The target is the YopX protein domain-containing protein from unclassified Caudoviricetes: MTEYTARLEDWGVIDGKNQIFGNVFEDSKGRFDDGQYVKTSPSEQNLHLLEEGDVVHTKNSVYLLGKRQPEYDARLESWYVLPMNSGICGKIQDDKKRRFQDGDVVYTTRVVEGNVEAYKVIRTRNSTYLLGKPYDPSNS
The binder is a nanobody, and this is the first baseline: QVQLQESGGGLVQAGGSLRLSCAASGNISNINIMGWYRQAPGKEREFVAGIYNGGTNYADSVKGRFTISRDNAKNTVYLQMNSLKPEDTAVYYCAAHDFRRPKTYWGQGTQVTVSS

Predicted complex (target, then binder):
Amino acid sequence: MTEYTARLEDWGVIDGKNQIFGNVFEDSKGRFDDGQYVKTSPSEQNLHLLEEGDVVHTKNSVYLLGKRQPEYDARLESWYVLPMNSGICGKIQDDKKRRFQDGDVVYTTRVVEGNVEAYKVIRTRNSTYLLGKPYDPSNS
Amino acid sequence: QVQLQESGGGLVQAGGSLRLSCAASGNISNINIMGWYRQAPGKEREFVAGIYNGGTNYADSVKGRFTISRDNAKNTVYLQMNSLKPEDTAVYYCAAHDFRRPKTYWGQGTQVTVSS
Repeated sequence: MTEYTARLEDWGVIDGKNQIFGNVFEDSKGRFDDGQYVKTSPSEQNLHLLEEGDVVHTKNSVYLLGKRQPEYDARLESWYVLPMNSGICGKIQDDKKRRFQDGDVVYTTRVVEGNVEAYKVIRTRNSTYLLGKPYDPSNS
Repeated sequence: QVQLQESGGGLVQAGGSLRLSCAASGNISNINIMGWYRQAPGKEREFVAGIYNGGTNYADSVKGRFTISRDNAKNTVYLQMNSLKPEDTAVYYCAAHDFRRPKTYWGQGTQVTVSS
């Protein structure tokens, strides 16, 4: 019988910290709302061997793993949607296509696939992006 | 405030060319993304082309025919429209985006009419 505290969707491993991230669902401890992005406490397991359906034990919790985070070409931070769904403006990070420097303000083509929400991977006509934190007016 | 003034619209036969201009003035220090949108009668406004630090972006329907460019000294963006088609008929709007927040400034628009 598999016992777990919560389920993680769109998960991945945080290199160097032996931790997992993902969107949490069905948290039996009541710590997180469904869909909330979390970074777990560390695990003693070999995290690079984990797959969908596995159970991961962290210091504080036990997680059932759903689907892994899709691959992406770059990450966008402080992002927002431009008028008429014409694209996303954001600060690019970790551009695997080597088009831009980290921190450059960039403008994508329109989103053709994926939910435009924090910590989701979306596809535009030319690239895929991991969306980080959206624009926060309190930081202006 | 940012003010945008479009010019260069008009009537042109199919296959012809037009060059639109959009001059930006006012408090433009935070404007680093500019572009063109268009609205045909009875249709929603749609993206045409954009220019920002590091690149340009085009709607599929205009790629290869339209070219966006920028003169930073004049704070002016241009849209060179070649091989025009009747379906390009629309009011063309200049837009400028504030990079710090989701704020877009719009021009009043310039009519482009492409006759067959």
Every structure and every binding outcome discussed here is computed by a model, and none has been measured in an experiment.

What happens if two contact residues in CDR3 change together, F99I and P102S? Counting straight along the chain, the binder's F99 packs against the target's V105, while its P102 rests on the target's Y80 and Y135. The mutant underperforms the baseline in silico, so the baseline stands. The model settles on no trustworthy pose for it, leaving no new contacts to read. Perhaps isoleucine, which lacks an aromatic ring, and polar serine suit these neighbors less well, but the pair doesn't show which matters.

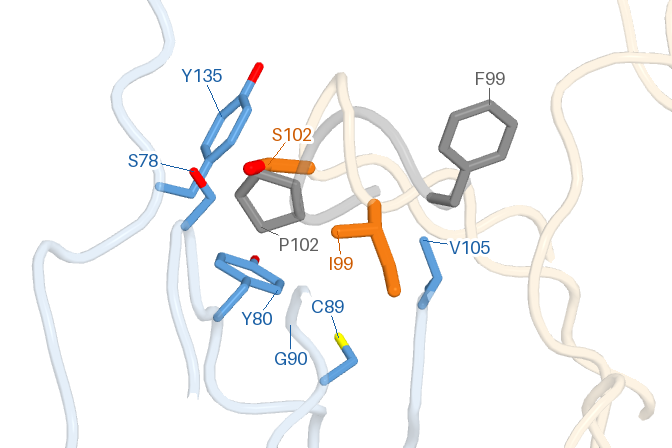
F99I and P102S near target residues Y80, V105 and Y135, with the old side chains gray, the new ones orange and the target's residues blue. Dashes in these pictures mark polar contacts in a single prediction; the text counts only contacts that most of the models share.

Does the binder need the hydroxyl on Y52? Take Y52F in CDR2, paired with R100K in CDR3. In the baseline, Y52 packs on the target's V106 and Y107, and R100 only grazes Y135 and S140. This mutant matches the baseline in silico, and the baseline is kept. F52 still covers V106 and Y107 and also reaches the target's F100, while the backbone of K100 hydrogen-bonds to Y135. The likely reason is that both replacements are conservative: one keeps the aromatic ring, the other the positive charge.

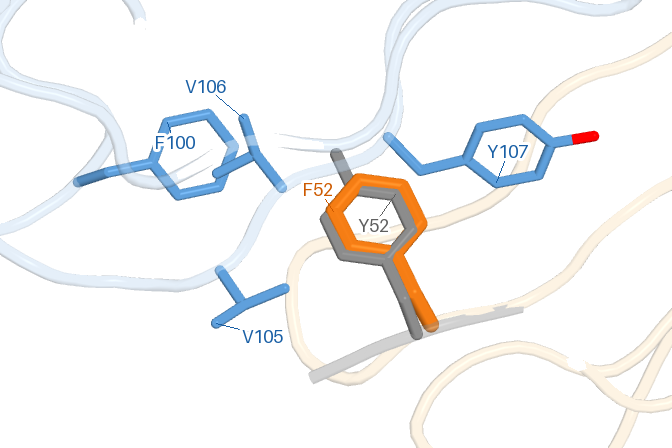
Y52F beside target residues F100, V106 and Y107.

Now consider N32G in CDR1 with H97N in CDR3. N32 has only a marginal contact with the target's V105, but H97 packs on L82 and P83. Would you expect a smaller residue at 97 to cost something? In silico the mutant outperforms the baseline, and both replacements are carried forward. N97 keeps L82 and gives up P83, while G32 lies at the fringe of Y107. Elsewhere I33 loses C89 and F47 loses Y107, but the binder's D60 gains a salt bridge with the target's R110. That attraction between opposite charges may help explain the gain, though the pair leaves the credit unassigned.

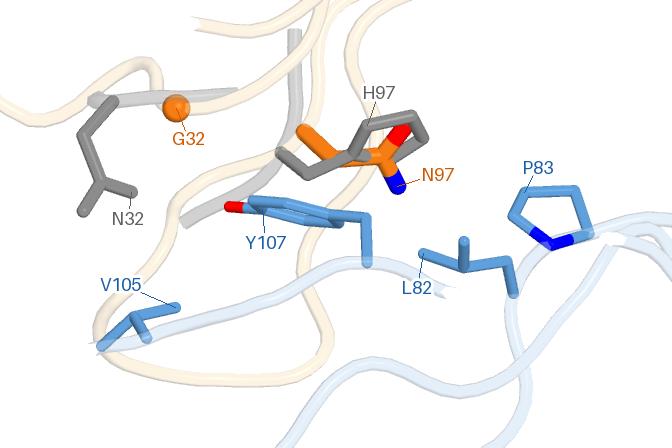
N32G and H97N near target residues L82, P83, V105 and Y107.

With glycine now at 32, can that position take a branched side chain? The next mutant combines G32V with Y52F. G32 makes only slight contact with Y107. Y52 packs on V106 and Y107, and its side chain now also hydrogen-bonds to the backbone of Y107. The mutant underperforms by a wide margin in silico, and the baseline is unchanged. No reliable pose emerges. One plausible cost is the hydrogen bond, which phenylalanine cannot make, but valine's added bulk could matter just as much.

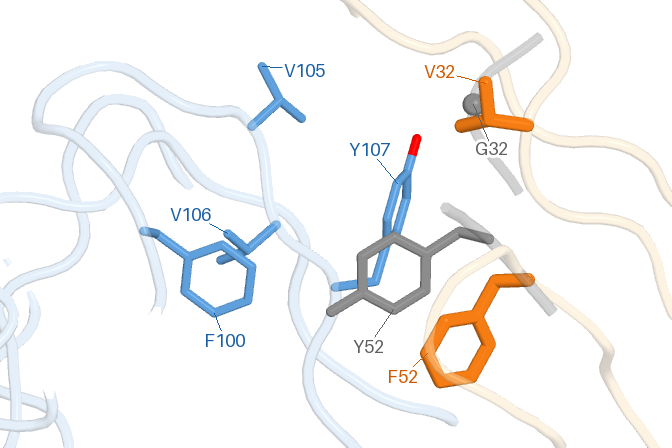
G32V and Y52F near target residues F100, V106 and Y107.

What if P102 becomes histidine instead of serine, again alongside F99I? The old contacts are familiar: F99 on V105, P102 on Y80 and Y135. This mutant falls far behind, underperforming heavily in silico, and it is set aside. Once more the model offers no dependable pose. Histidine is larger and more polar than proline, which may suit this spot poorly, yet F99I is present too and the two effects can't be separated.

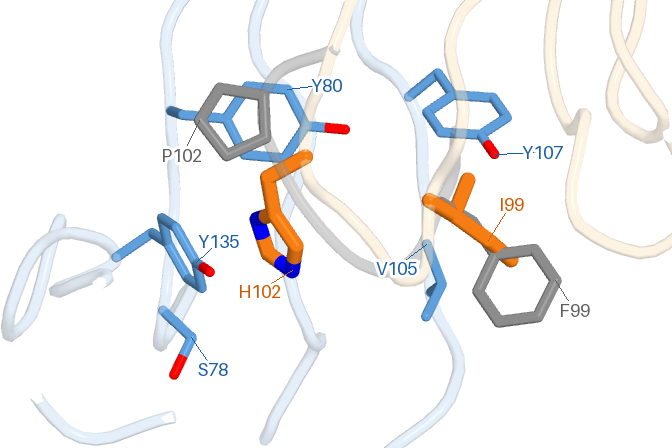
F99I and P102H near target residues Y80, V105, Y107 and Y135.

How much does the interface rely on I33 in CDR1 and N97 in CDR3? Replace them with I33Q and N97G. I33 packs on the target's Y107, and N97 packs on L82. In silico the mutant underperforms by a large margin, so neither replacement is kept. Its binding mode can't be assigned with confidence. A reasonable inference is that a polar side chain at 33 and a missing one at 97 both weaken packing, though the pair doesn't say which does more harm.

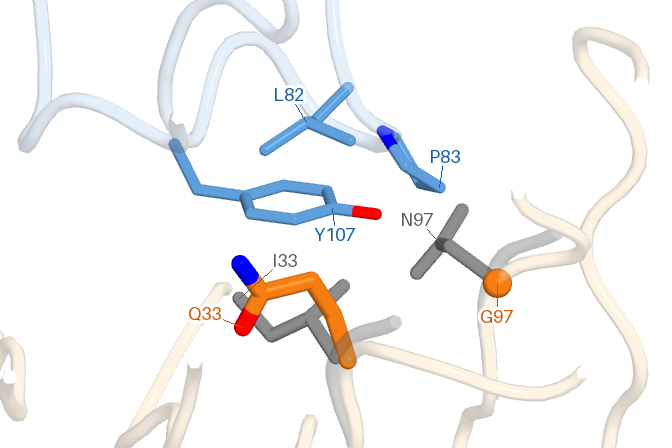
I33Q and N97G, laid onto the earlier design's pose, near target residues L82, P83 and Y107.

Suppose Y52F comes back, this time with P102L. Y52 still packs on V106 and Y107 and holds its side-chain hydrogen bond to the backbone of Y107; P102 still sits on Y80 and Y135. Can a larger greasy residue at 102 make up for the lost hydroxyl? The mutant underperforms in silico, and badly, leaving the baseline in place. With no credible pose, the contacts cannot settle the cause. Leucine's extra bulk is one candidate, the lost hydrogen bond another.

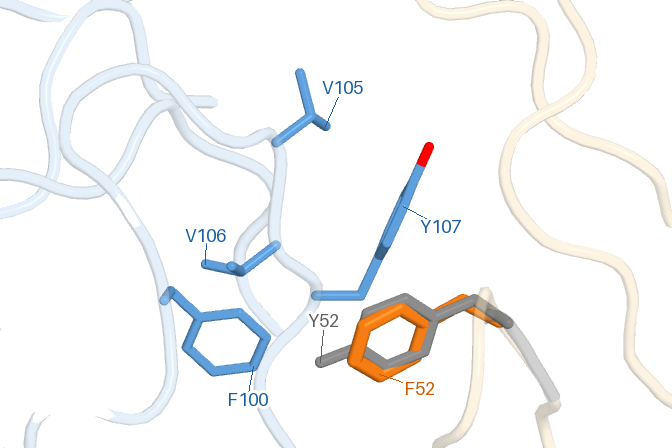
Y52F, laid onto the earlier design's pose, near target residues F100, V106 and Y107.

Can this surface accept charge in CDR3? Try N97D with T104R. N97 packs on the target's L82, and T104 packs on P83. The answer in silico is a mutant that underperforms far below the baseline, which therefore remains. The prediction gives no pose worth interpreting. Both replacements place a charged group where the old residue met a nonpolar one, a likely mismatch, although either alone might be enough.

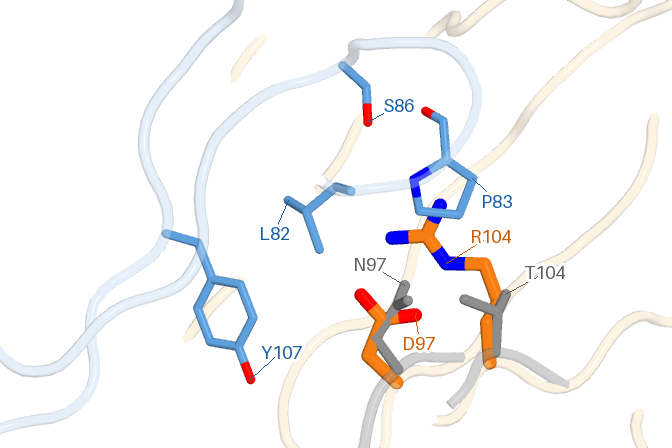
N97D and T104R, laid onto the earlier design's pose, near target residues L82, P83 and Y107.

Is a slightly smaller residue tolerated at 33? I33V is tested with D98P. I33 packs on Y107, and the backbone of D98 hydrogen-bonds to the target's Y80. The mutant underperforms in silico, and the baseline holds. Yet V33 still packs on Y107, P98 keeps its backbone hydrogen bond to Y80, and F99 even gains packing on Y107. The listed contacts do not explain the loss.

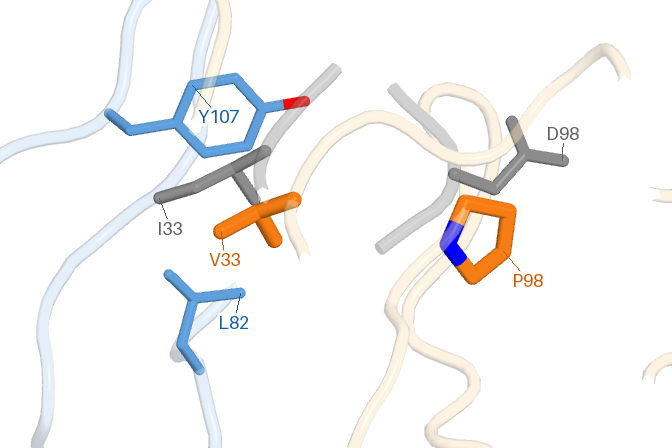
I33V and D98P near target residues L82 and Y107.

Then what about going larger at 33, with I33W, while CDR2 takes N57D? I33 packs on Y107. N57 packs on T109, and its side chain hydrogen-bonds to the backbone of T108. This mutant outperforms the baseline in silico, and W33 and D57 both carry forward. W33 reaches L82 as well as Y107. D57 keeps T109, hydrogen-bonds through its side chain to the backbone of R110, and forms salt bridges with R110 and R125. F47 now packs on R110, the backbone of Y58 hydrogen-bonds to R110, and N97 hydrogen-bonds to Y80, while Y52 loses its hydrogen bond to Y107. A negative charge facing two arginines is a natural explanation, but tryptophan's wider surface may contribute too.

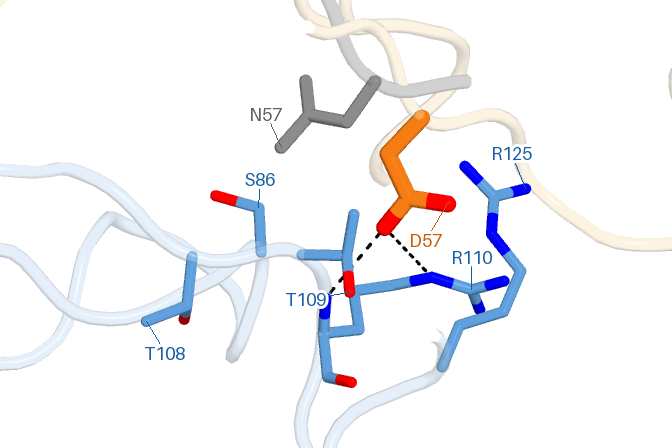
N57D near target residues T108, T109, R110 and R125.

Does serine at 102 fare differently in this new setting? P102S returns with T56M in CDR2. P102 packs on Y80 and Y135, and T56 just brushes T109. The mutant underperforms in silico, so the baseline stays. S102 retains both tyrosines and M56 still only brushes T109. What disappears is the backbone hydrogen bonding of D98 and F99 to Y80, along with F99's packing on Y107. Whether those losses cause the drop is unclear.

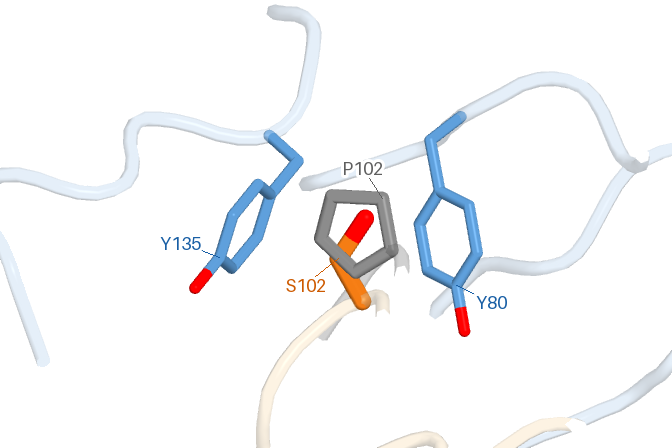
P102S near target residues Y80 and Y135.

Are the side chains of Y58 and F99 essential? Consider Y58R and F99S together. The backbone of Y58 hydrogen-bonds to R110; F99 packs on V105 and Y107, and its backbone hydrogen-bonds to Y80. In silico the mutant performs on a par with the baseline, and nothing is carried forward. R58 keeps the backbone bond to R110. S99 gives up V105 and Y80 but packs on Y107 and hydrogen-bonds to it through its backbone. The retained bond at 58 makes sense, since it never depended on the side chain.

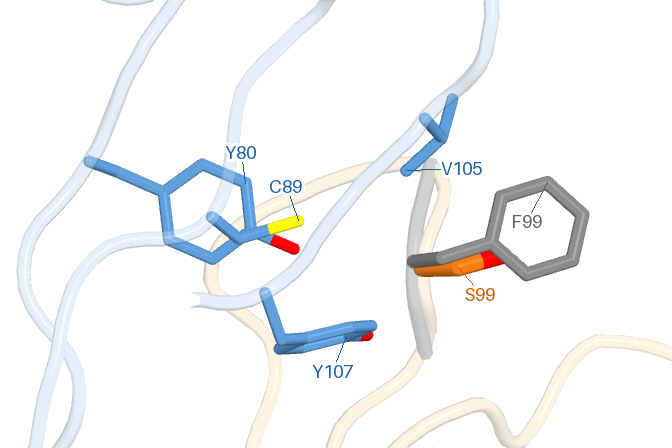
F99S near target residues Y80, V105 and Y107.

Y52F has appeared before; what does it do here, combined with P102A? In the current baseline Y52 packs on Y107 but no longer makes its side-chain hydrogen bond, and P102 packs on Y80 and Y135. The mutant outperforms the baseline in silico, and both replacements are kept. F52 packs on Y107, T108 and T109, A102 still meets both tyrosines, and the backbone of N97 gains a hydrogen bond to Y107. D98 and F99 lose the same contacts that vanished with T56M and P102S, so those losses alone do not doom a design. Broader aromatic packing at 52 is a likely benefit, though A102 shares any credit.

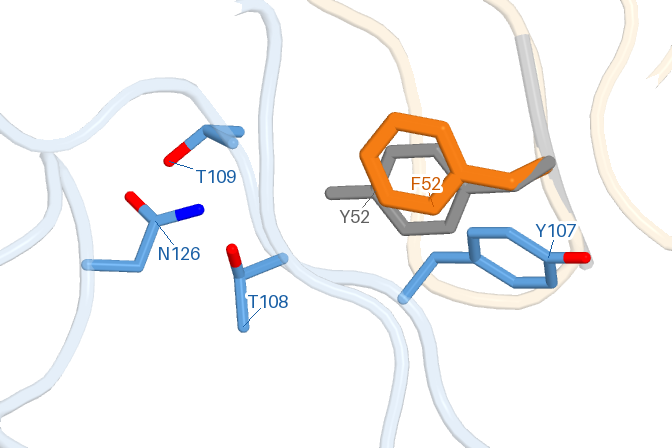
Y52F near target residues Y107, T108 and T109.

Could threonine stand in for N97? N97T is paired with R101K. N97 now hydrogen-bonds to Y80 and Y107 and packs on both as well as on L82, while R101 makes only a glancing contact with Y135. The mutant underperforms in silico, and the baseline is retained. T97 keeps only L82. The backbones of K101 and R100 gain hydrogen bonds to Y135, and W106 gains M84, but Y37 loses S86 and F52 loses T109. The loss of asparagine's amide group, and of its polar contacts, is the plainest explanation.

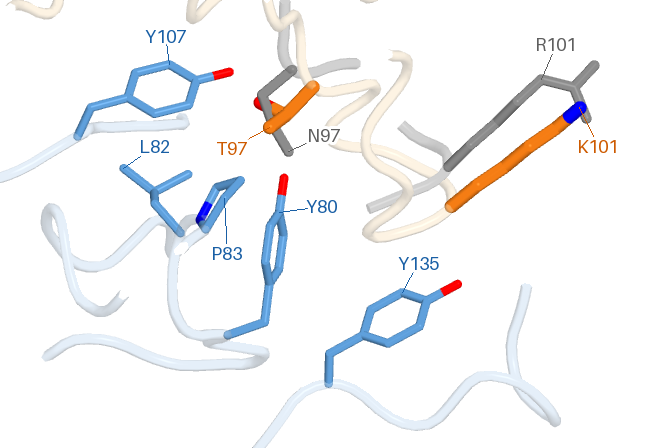
N97T and R101K near target residues Y80, L82, Y107 and Y135.

Would a polar side chain at 52 do as well as an aromatic one? F52Q is joined by D98F. F52 packs on Y107, T108 and T109; D98 lies at the margin of Y80 and Y107. The mutant underperforms in silico, and the baseline is unchanged. Q52 hydrogen-bonds through its side chain to the backbone of Y107 and packs there, but drops T108 and T109. F98 remains marginal. The lost aromatic packing probably outweighs the new hydrogen bond, if D98F is not to blame.

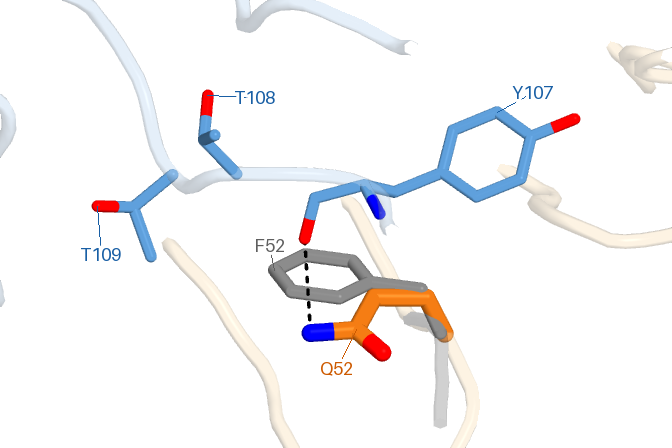
F52Q near target residues Y107, T108 and T109.

Which design comes out on top, then? It is the baseline carrying N32G, H97N, I33W, N57D, Y52F and P102A, and it outperforms the starting nanobody by a wide margin in silico: QVQLQESGGGLVQAGGSLRLSCAASGNISNIGWMGWYRQAPGKEREFVAGIFNGGTDYADSVKGRFTISRDNAKNTVYLQMNSLKPEDTAVYYCAANDFRRAKTYWGQGTQVTVSS

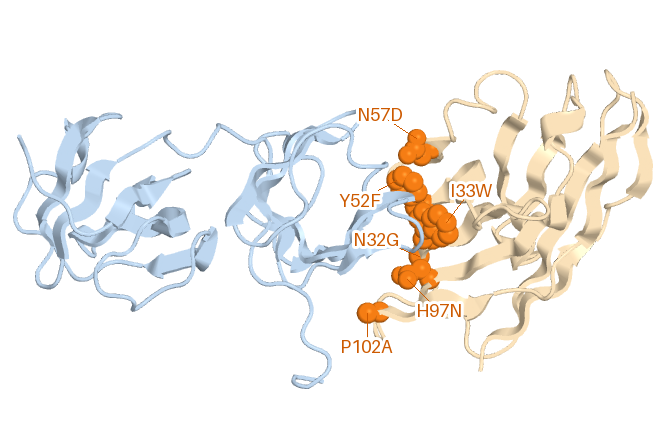
The whole final complex, with the target pale blue, the binder pale orange and the side chains that differ from the start shown as orange spheres.

So what does this target want from a binder? The predictions favor a broad aromatic residue at 33, over L82 and Y107; valine and glutamine there both belong to losing pairs. They favor acidic side chains at 57 and 60, facing R110 and R125, and suggest caution about adding positive charge nearby. At 52 they favor phenylalanine once tyrosine's hydrogen bond is gone; its earlier results depend on the setting and the partner.

At 97, asparagine suits the L82, Y80 and Y107 neighborhood better than the glycine, aspartate or threonine mutants do. At 102, small and nonpolar alanine looks best, while serine, histidine and leucine all appear in weaker mutants. Position 99 is less decisive: isoleucine appears only in losing pairs, yet serine holds level in one. Around P83, M84 and S86, the framework residues Y37, R45, F47 and W106, together with T104, supply steady packing that is worth preserving. Avoid arginine at 104, and be wary of valine at 32. Since every mutant changes two residues at once, each of these lessons is a lead to test singly, not a settled rule.